# A minibinder at the surface of methylmalonyl-CoA epimerase

The starting design is a 64-residue, three-helix minibinder modelled against a bacterial methylmalonyl-CoA epimerase, where it lies mainly across surface loops.

Target sequence: MKINKVDHISVAVKDLDAAREVWEPLLGKDGPDDEFADESEHIRVARYQLGEVAIELLQSTVADGEVAKFIKAQGEGVMLVSFGVDNTRESIGELKDREYPTIGGVRTFRDNDICFIHPKQMSGVLVELKSKKSDAPVSSTVDADADAATNYGDNNDYDDNNNDDETFDTINDKG

Starting design: SKAEFKGMTMAELKALYKKYEAELKAGKLSAEEKKEVRSKLRAILMVMLAIDPELKDRDWWYEQ

Computed backbone of the complex, before any changes:
Amino acid sequence: MKINKVDHISVAVKDLDAAREVWEPLLGKDGPDDEFADESEHIRVARYQLGEVAIELLQSTVADGEVAKFIKAQGEGVMLVSFGVDNTRESIGELKDREYPTIGGVRTFRDNDICFIHPKQMSGVLVELKSKKSDAPVSSTVDADADAATNYGDNNDYDDNNNDDETFDTINDKG
Amino acid sequence: SKAEFKGMTMAELKALYKKYEAELKAGKLSAEEKKEVRSKLRAILMVMLAIDPELKDRDWWYEQ
Repeated sequence: MKINKVDHISVAVKDLDAAREVWEPLLGKDGPDDEFADESEHIRVARYQLGEVAIELLQSTVADGEVAKFIKAQGEGVMLVSFGVDNTRESIGELKDREYPTIGGVRTFRDNDICFIHPKQMSGVLVELKSKKSDAPVSSTVDADADAATNYGDNNDYDDNNNDDETFDTINDKG
Repeated sequence: SKAEFKGMTMAELKALYKKYEAELKAGKLSAEEKKEVRSKLRAILMVMLAIDPELKDRDWWYEQ
């Protein structure tokens, strides 16, 4: 397994709107490069791309959400680090052989395969590994009509749908 | 390593995990003893994940 890059760092915050007022001037941003709320995961996310690495600010939308539980236990701060790897499915096998405490299996989220390592053995940080789905469809051609005709199923290992796989669920940052 | 903890319940494993964490935090272990305790913590967590691959009790994840 080779770690190719840090994809993003996720920061748990109590109040996303207030945190944006502090972070955006520092980052030189006039708003996030991507922003969403996921009602099923009970999170709001603001993503800021800074070269190869993004910063994400995460707020829980409910008092008992995963981000809120993190803050209650540890305060606001870095909750997750995501690393890009060549192949998540191969990486999880190697992690298990080396006895890293992987949580569940590989998940496919849009065009990414992802897996997680438990924070109790990672200095309190939830570690994510991610790679492009090996069979992801290619749909990012610039011809709008032709693109629609070629983008079926998951029979390719690329993807157009572009991942915001940073949606957060009850196991933390299932991105 | 994991054989030591197989057959334990989830509640027993969590209690044992907390015990070994406290031993590390107490600051009374030699470097070699710390390595052994960290190995036990990893093994316990691996057995817990064999029982519940999602470790759905998320409050435990951040318990100090």

Binder helix 2 rests on the target loop around P101, while helix 1 reaches target K120 and Q121. The binder loop after helix 2 runs past target G104 and R107, and helix 3 sets aromatic side chains against target H118, P119, K120 and F70.

Every structure here, and every gain, loss or absence of effect, is a computational estimate rather than a measurement. Each design adds binder mutations to the running best, initially the starting design, and is compared with it.

## The charged contacts and the helix 2 face

The first design carries E21V, replacing a helix 1 glutamate that forms a salt bridge with target K120. Predicted affinity is lower. No reliable pose emerges, but valine cannot pair with lysine, so the missing salt bridge is a likely cause.

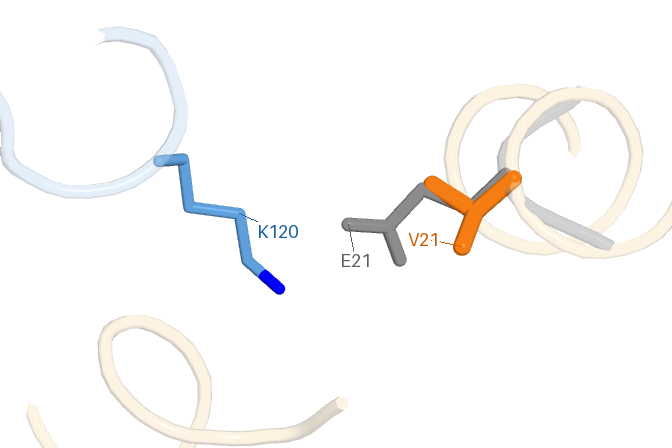
E21V is overlaid on the earlier pose near target K120, with the old side chain gray, the new one orange and the target blue. The close-ups each come from a single predicted structure, whose polar contacts are dashed; a bond that most other predictions lack is treated as absent in the text.

In L45E+L49M+E54K+L55I, the original L45 lies against target P101, H118 and Q121, and L49 against target P101 and T102. In the binder loop, E54 pairs with target R107 and L55 touches target H118. The combination is predicted to weaken binding greatly, and its placement is uncertain. A charge within the leucine patch and a lysine facing arginine could both contribute.

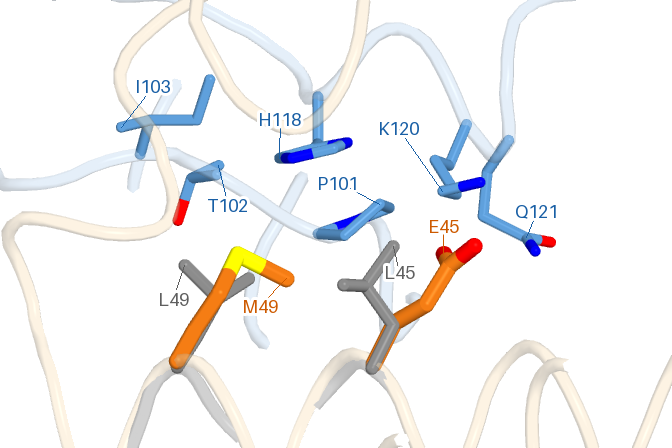
L45E and L49M are overlaid on the earlier pose near target P101, T102, H118 and Q121.

E21Q+P53Y+W60Q changes the salt bridge partner of target K120, a loop proline whose backbone hydrogen-bonds to target G104, and a helix 3 tryptophan resting on target H118 and K120. It is expected to reduce affinity sharply. Without a dependable pose, the loss of both charge and aromatic surface around target K120 is only a plausible explanation.

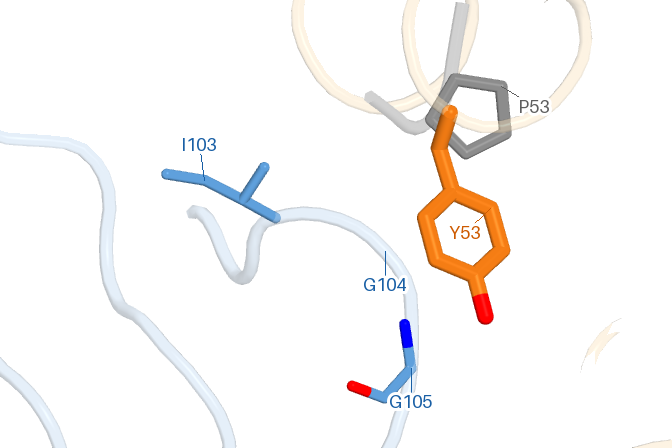
P53Y is superimposed on the earlier pose beside target I103, G104 and G105.

E54D shortens the loop glutamate that pairs with target R107. This is predicted to destabilize the complex, and the binder has no well-defined position. Since the charge is unchanged, the reach of the side chain may matter.

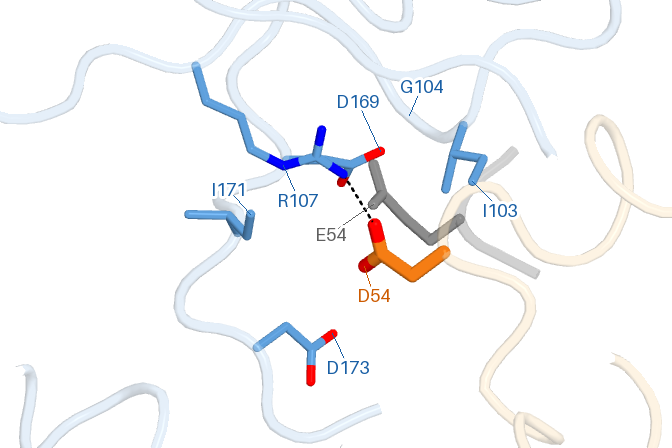
E54D is shown with target residues including I103, G104 and R107.

L45V+L49Q+E63Y alters both helix 2 leucines covering target P101, along with a residue near the binder's end whose backbone bonds to target K120. Predicted affinity is much lower. The new contacts are unresolved, though a smaller side chain and a polar one would probably cover the proline ring less well.

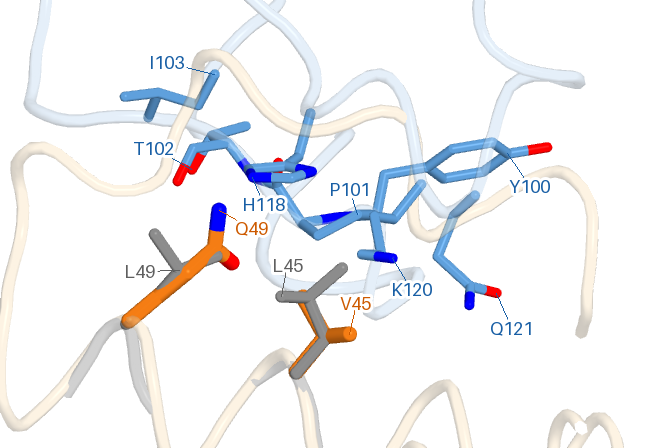
L49Q and L45V are laid over the earlier pose near target P101, T102, H118 and Q121.

With E21K, the helix 1 partner of target K120 becomes a lysine itself. The mutation is predicted to be severely damaging and yields no trustworthy pose. Its cost exceeds that of valine, consistent with an attraction turning into a repulsion.

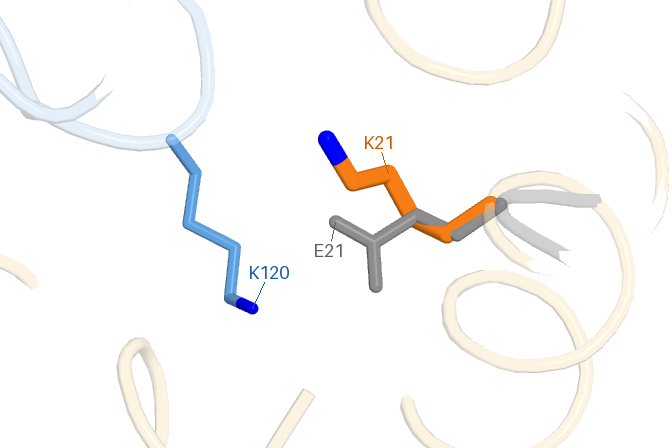
E21K is overlaid on the earlier pose beside target K120.

## Helix 3 and the loop leading into it

K2V+D59N+Y62T replaces a lysine that grazes target E99 and two helix 3 residues. D59 pairs with target K69 while lying near the like charge of target D64, and Y62 bonds to target E66 and leans on target F70. Binding is predicted to weaken substantially. The binder cannot be placed reliably, and losing either the salt bridge or the ring could be responsible.

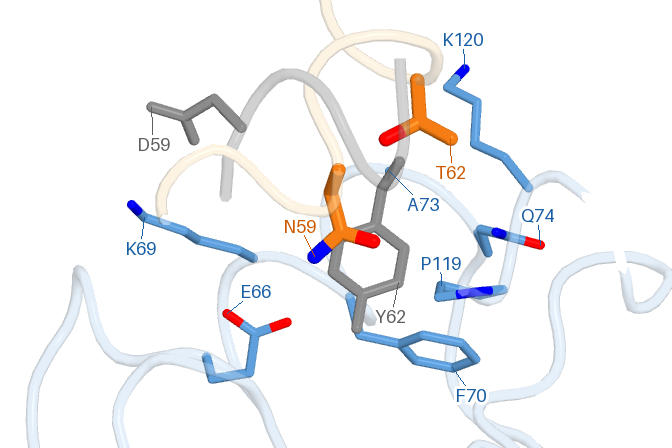
Y62T and D59N are superimposed on the earlier pose near target E66, K69 and F70.

K2Y+L49I+P53Q+Y62K spans the interface: K2 brushes target E99, L49 covers target P101 and T102, P53 bonds to target G104, and Y62 meets target E66 and F70. The set is expected to reduce affinity greatly. No convincing pose is available to separate the effects, though lysine is probably a poor substitute for a ring against target F70.

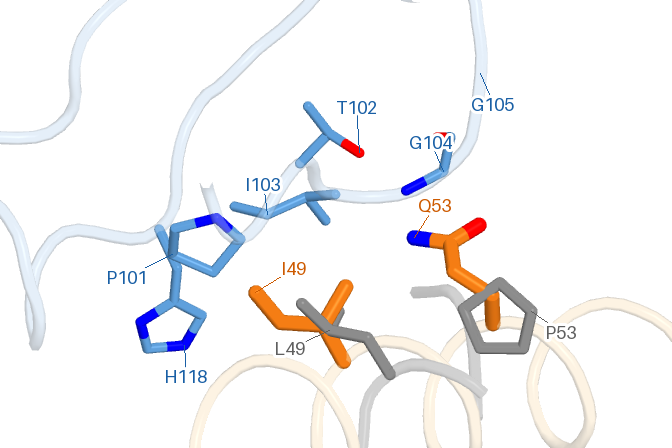
L49I and P53Q are laid over the earlier pose near target P101, T102, I103 and G104.

In L55F+R58W+W61V, the outgoing leucine touches target H118 and the arginine forms a salt bridge with target E66. The outgoing tryptophan contacts target I103, H118 and P119, with a hydrogen bond to the histidine. The design is predicted to strengthen binding and becomes the running best.

The pose shifts. Binder W58 hydrogen-bonds to target E66 and nestles among target K69, F70, M79, P119 and L126. Binder V61 touches target P119 and bonds through its backbone to target K120, while binder F55 meets target H118 with packing and a backbone hydrogen bond. Binder L49 gains target I103 and H118, although the salt bridge from binder D59 and backbone-mediated bonds from binder Y17 and E63 to target K120 disappear. Burying an indole in a largely nonpolar patch plausibly outweighs these losses, but no mutation is tested alone.

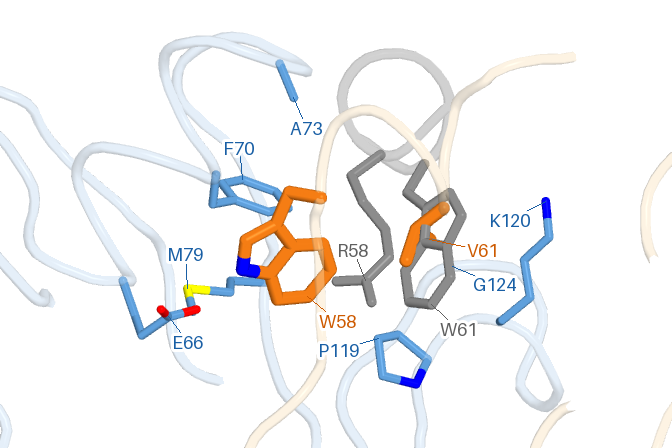
R58W and W61V are shown with target E66, F70, M79, P119 and K120.

E21D+F55L+W60M shortens the acid paired with target K120, removes the phenyl ring on target H118, and replaces the indole lying across both. Predicted affinity is lower than for the running best. The salt bridge and backbone bonds at these positions survive, but L55 and M60 lose the rings' packing, and binder Y17 loses its bond to target Q121. Thinner coverage of this target loop is a likely reason.

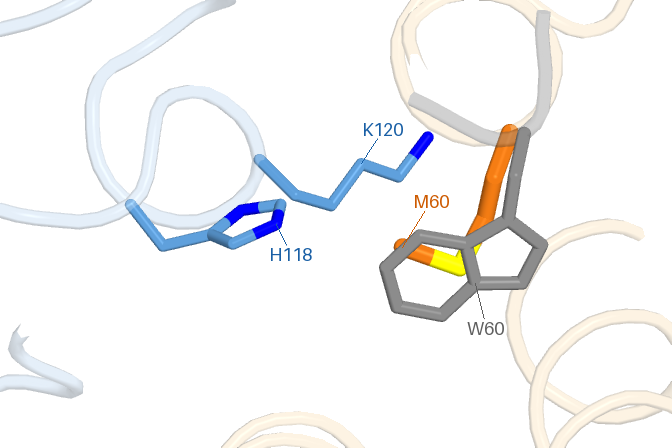
W60M is shown beside target H118 and K120.

K56G+W58I+W60Y+V61N changes K56, which touches target E66 and P119 and bonds through its backbone to target H118. It also replaces W58 in the target F70 patch, and W60 and V61 along target H118 to K120. The complex is predicted to be strongly destabilized, with no settled pose. Smaller anchoring side chains and a more flexible loop may each play a part.

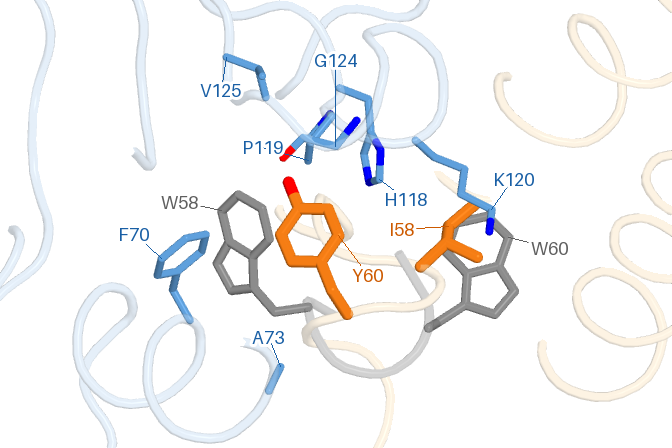
W58I and W60Y are overlaid on the earlier pose near target F70, H118, P119 and K120.

K6E+E54N+W58P+V61W alters a lysine with no lasting target contact, the partner of target R107, the indole in the target F70 patch and the valine on target P119. It is predicted to be highly damaging. In a shifted pose, N54 has no salt bridge, P58 reaches only target K69, and binder F55 leaves target H118. W61 recovers its original contacts, which apparently cannot make up for these losses.

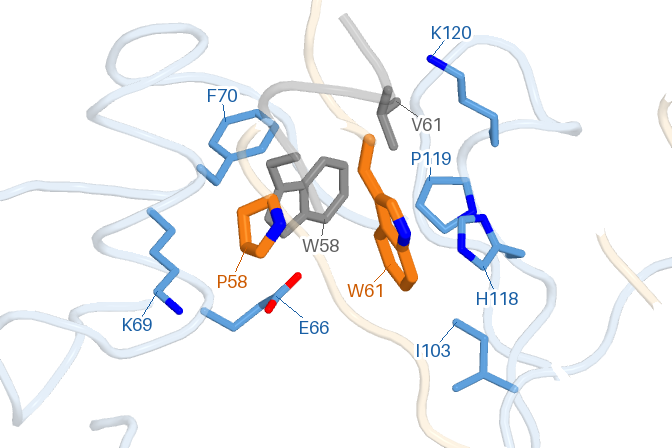
W58P and V61W are shown with target E66, K69, F70, I103, H118 and P119.

## Helices 1 and 2 along the target loops

In K2T+Y17F+A50V+V61S, neither K2 nor A50 has a persistent target contact. Y17 lies against target K120 and hydrogen-bonds to target Q121, while V61 touches target P119 and bonds to target K120. Predicted affinity is far lower, and the bound arrangement is uncertain. Removing the tyrosine hydroxyl or the valine's nonpolar surface could explain it.

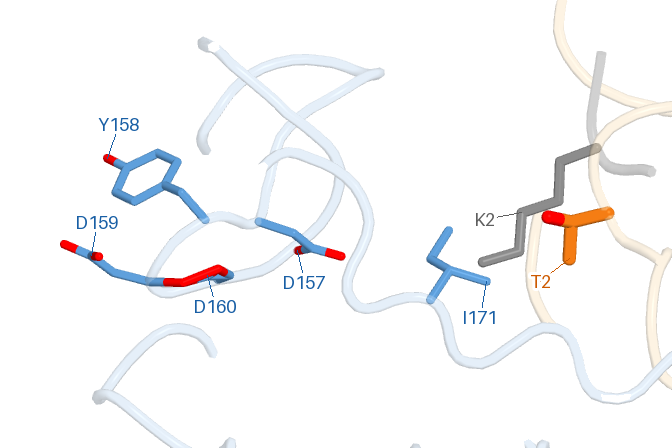
K2T is shown with target D157, Y158, D159, D160 and I171.

M46N replaces a helix 2 methionine resting on target E99 and P101. The mutation is expected to enhance affinity and is carried forward in the running best. As the pose adjusts, N46 keeps contact with target P101 and hydrogen-bonds to the backbone of target E99. A short amide seems to suit this spot, where the target loop offers a polar backbone group.

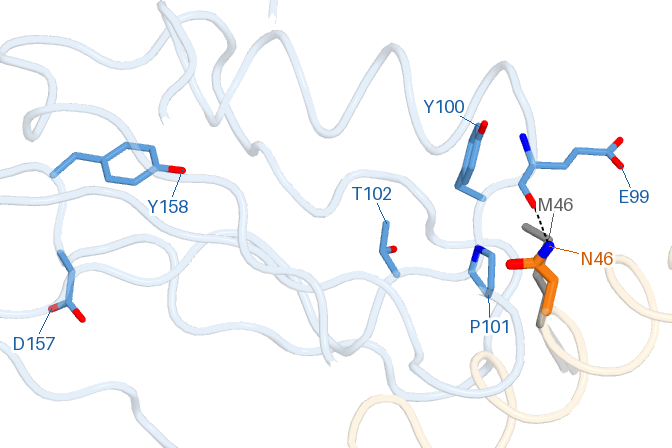
M46N is shown with target E99, Y100, P101 and T102.

R42E+L49K+Y62H changes an arginine that skims target E99 and Q121, and the leucine on target P101, I103 and H118. The tyrosine it replaces now sits against target F70, Q74 and G124, bonding to the glycine's backbone. Binding is predicted to be much weaker. No credible pose results, but burying lysine at a nonpolar contact and placing an acid near target E99 both look unfavorable.

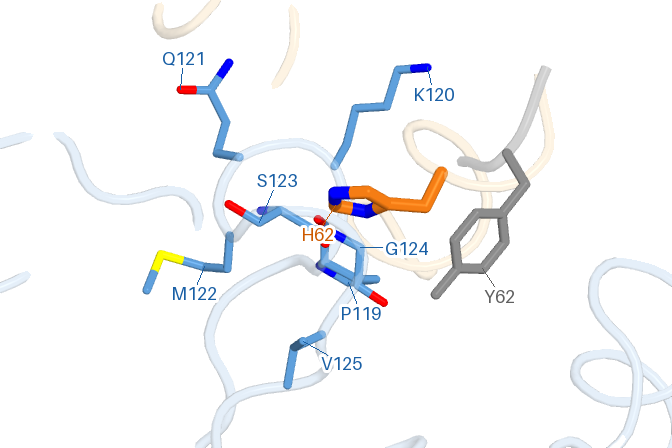
Y62H is superimposed on the earlier pose beside target P119 through V125.

## Helix 2 and the adjoining loop

K34A+S39K+A50E+K56I combines three helix 2 positions lacking steady target contacts with the loop residue K56, which touches target E66, I103 and P119 and forms a salt bridge with that glutamate. The design is predicted to stabilize the complex and becomes the running best. The pose shifts, and I56 keeps the packing and the backbone bond to target H118 without the salt bridge. Isoleucine may fit these mostly nonpolar neighbors better, but the contacts do not settle the cause, and the other mutations could act indirectly.

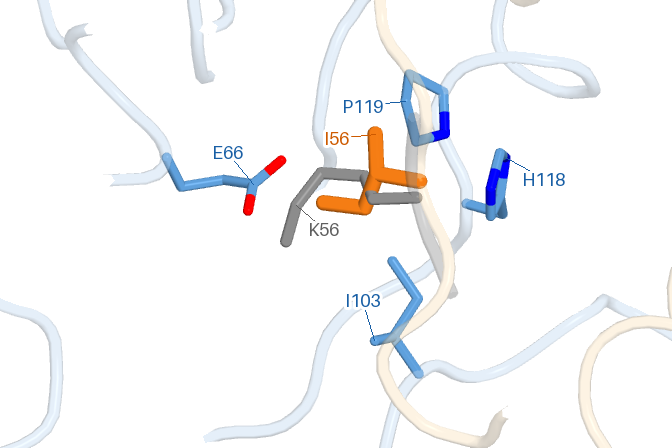
K56I is shown with target E66, I103, H118 and P119.

P53L replaces the loop proline that makes a backbone-to-backbone hydrogen bond with target G104. It is expected to reduce affinity. That bond persists, yet binder I56 loses its contacts with target E66, H118 and P119, suggesting that proline's rigidity positions the rest of the loop.

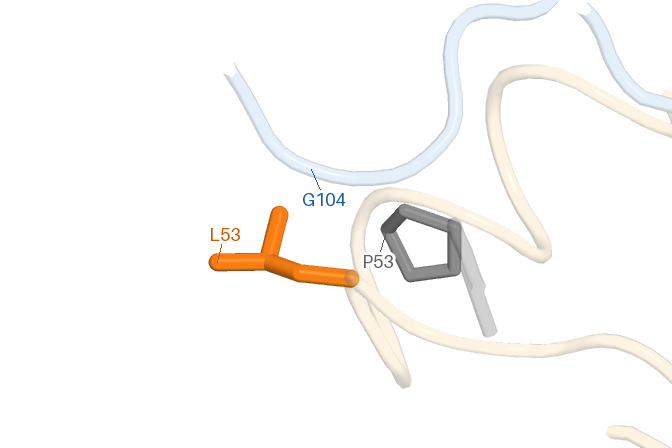
P53L is shown beside target G104.

L45E, this time alone, changes the helix 2 leucine lying on target P101, H118 and Q121. Predicted affinity is lower. E45 still touches target P101 and gains hydrogen bonds to target H118 and Q121, but binder Y17, E21 and I56 lose their bonds to target Q121, K120 and H118, respectively. The carboxylate probably disrupts existing pairings and is costly to remove from water.

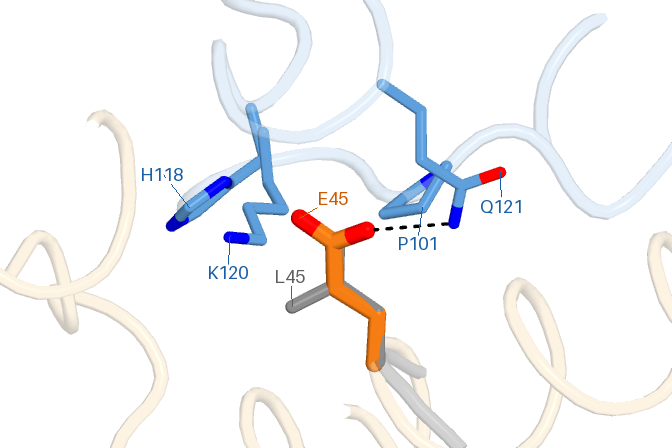
L45E is shown with target P101, H118, K120 and Q121.

## The whole interface

The best design overall carries K34A+S39K+M46N+A50E+L55F+K56I+R58W+W61V. Its predicted affinity is far higher than that of the starting design, and its interface is modelled with confidence.

Best design: SKAEFKGMTMAELKALYKKYEAELKAGKLSAEEAKEVRKKLRAILNVMLEIDPEFIDWDWVYEQ

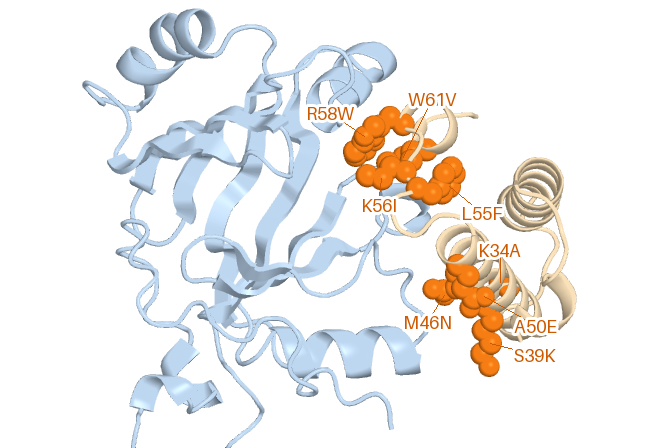
The whole final complex is shown with the target pale blue, the binder pale orange and side chains that differ from the start as orange spheres.

The predictions favor a binder that wraps the target loop from H118 to Q121 and fills the neighboring patch of target F70, M79, P119 and L126. Tryptophan at binder position 58 occupies that patch, with binder Y62 alongside. Binder F55, I56, W60 and V61 hold the target loop through backbone hydrogen bonds and nonpolar packing. These preferences come from combined mutations, so they are best treated as a set.

Around target P101, the predictions favor leucines at binder positions 45 and 49 and a short hydrogen-bonding asparagine at 46. They also favor proline at binder position 53, and glutamates at 21 and 54 facing target K120 and R107.

The changes to avoid, on the same computed evidence, are a positive charge at binder position 21, a shorter acid at 54, charges in the leucine patch and smaller replacements for binder W58 or W60. An added hydrogen bond appears useful only when the surrounding contacts survive it.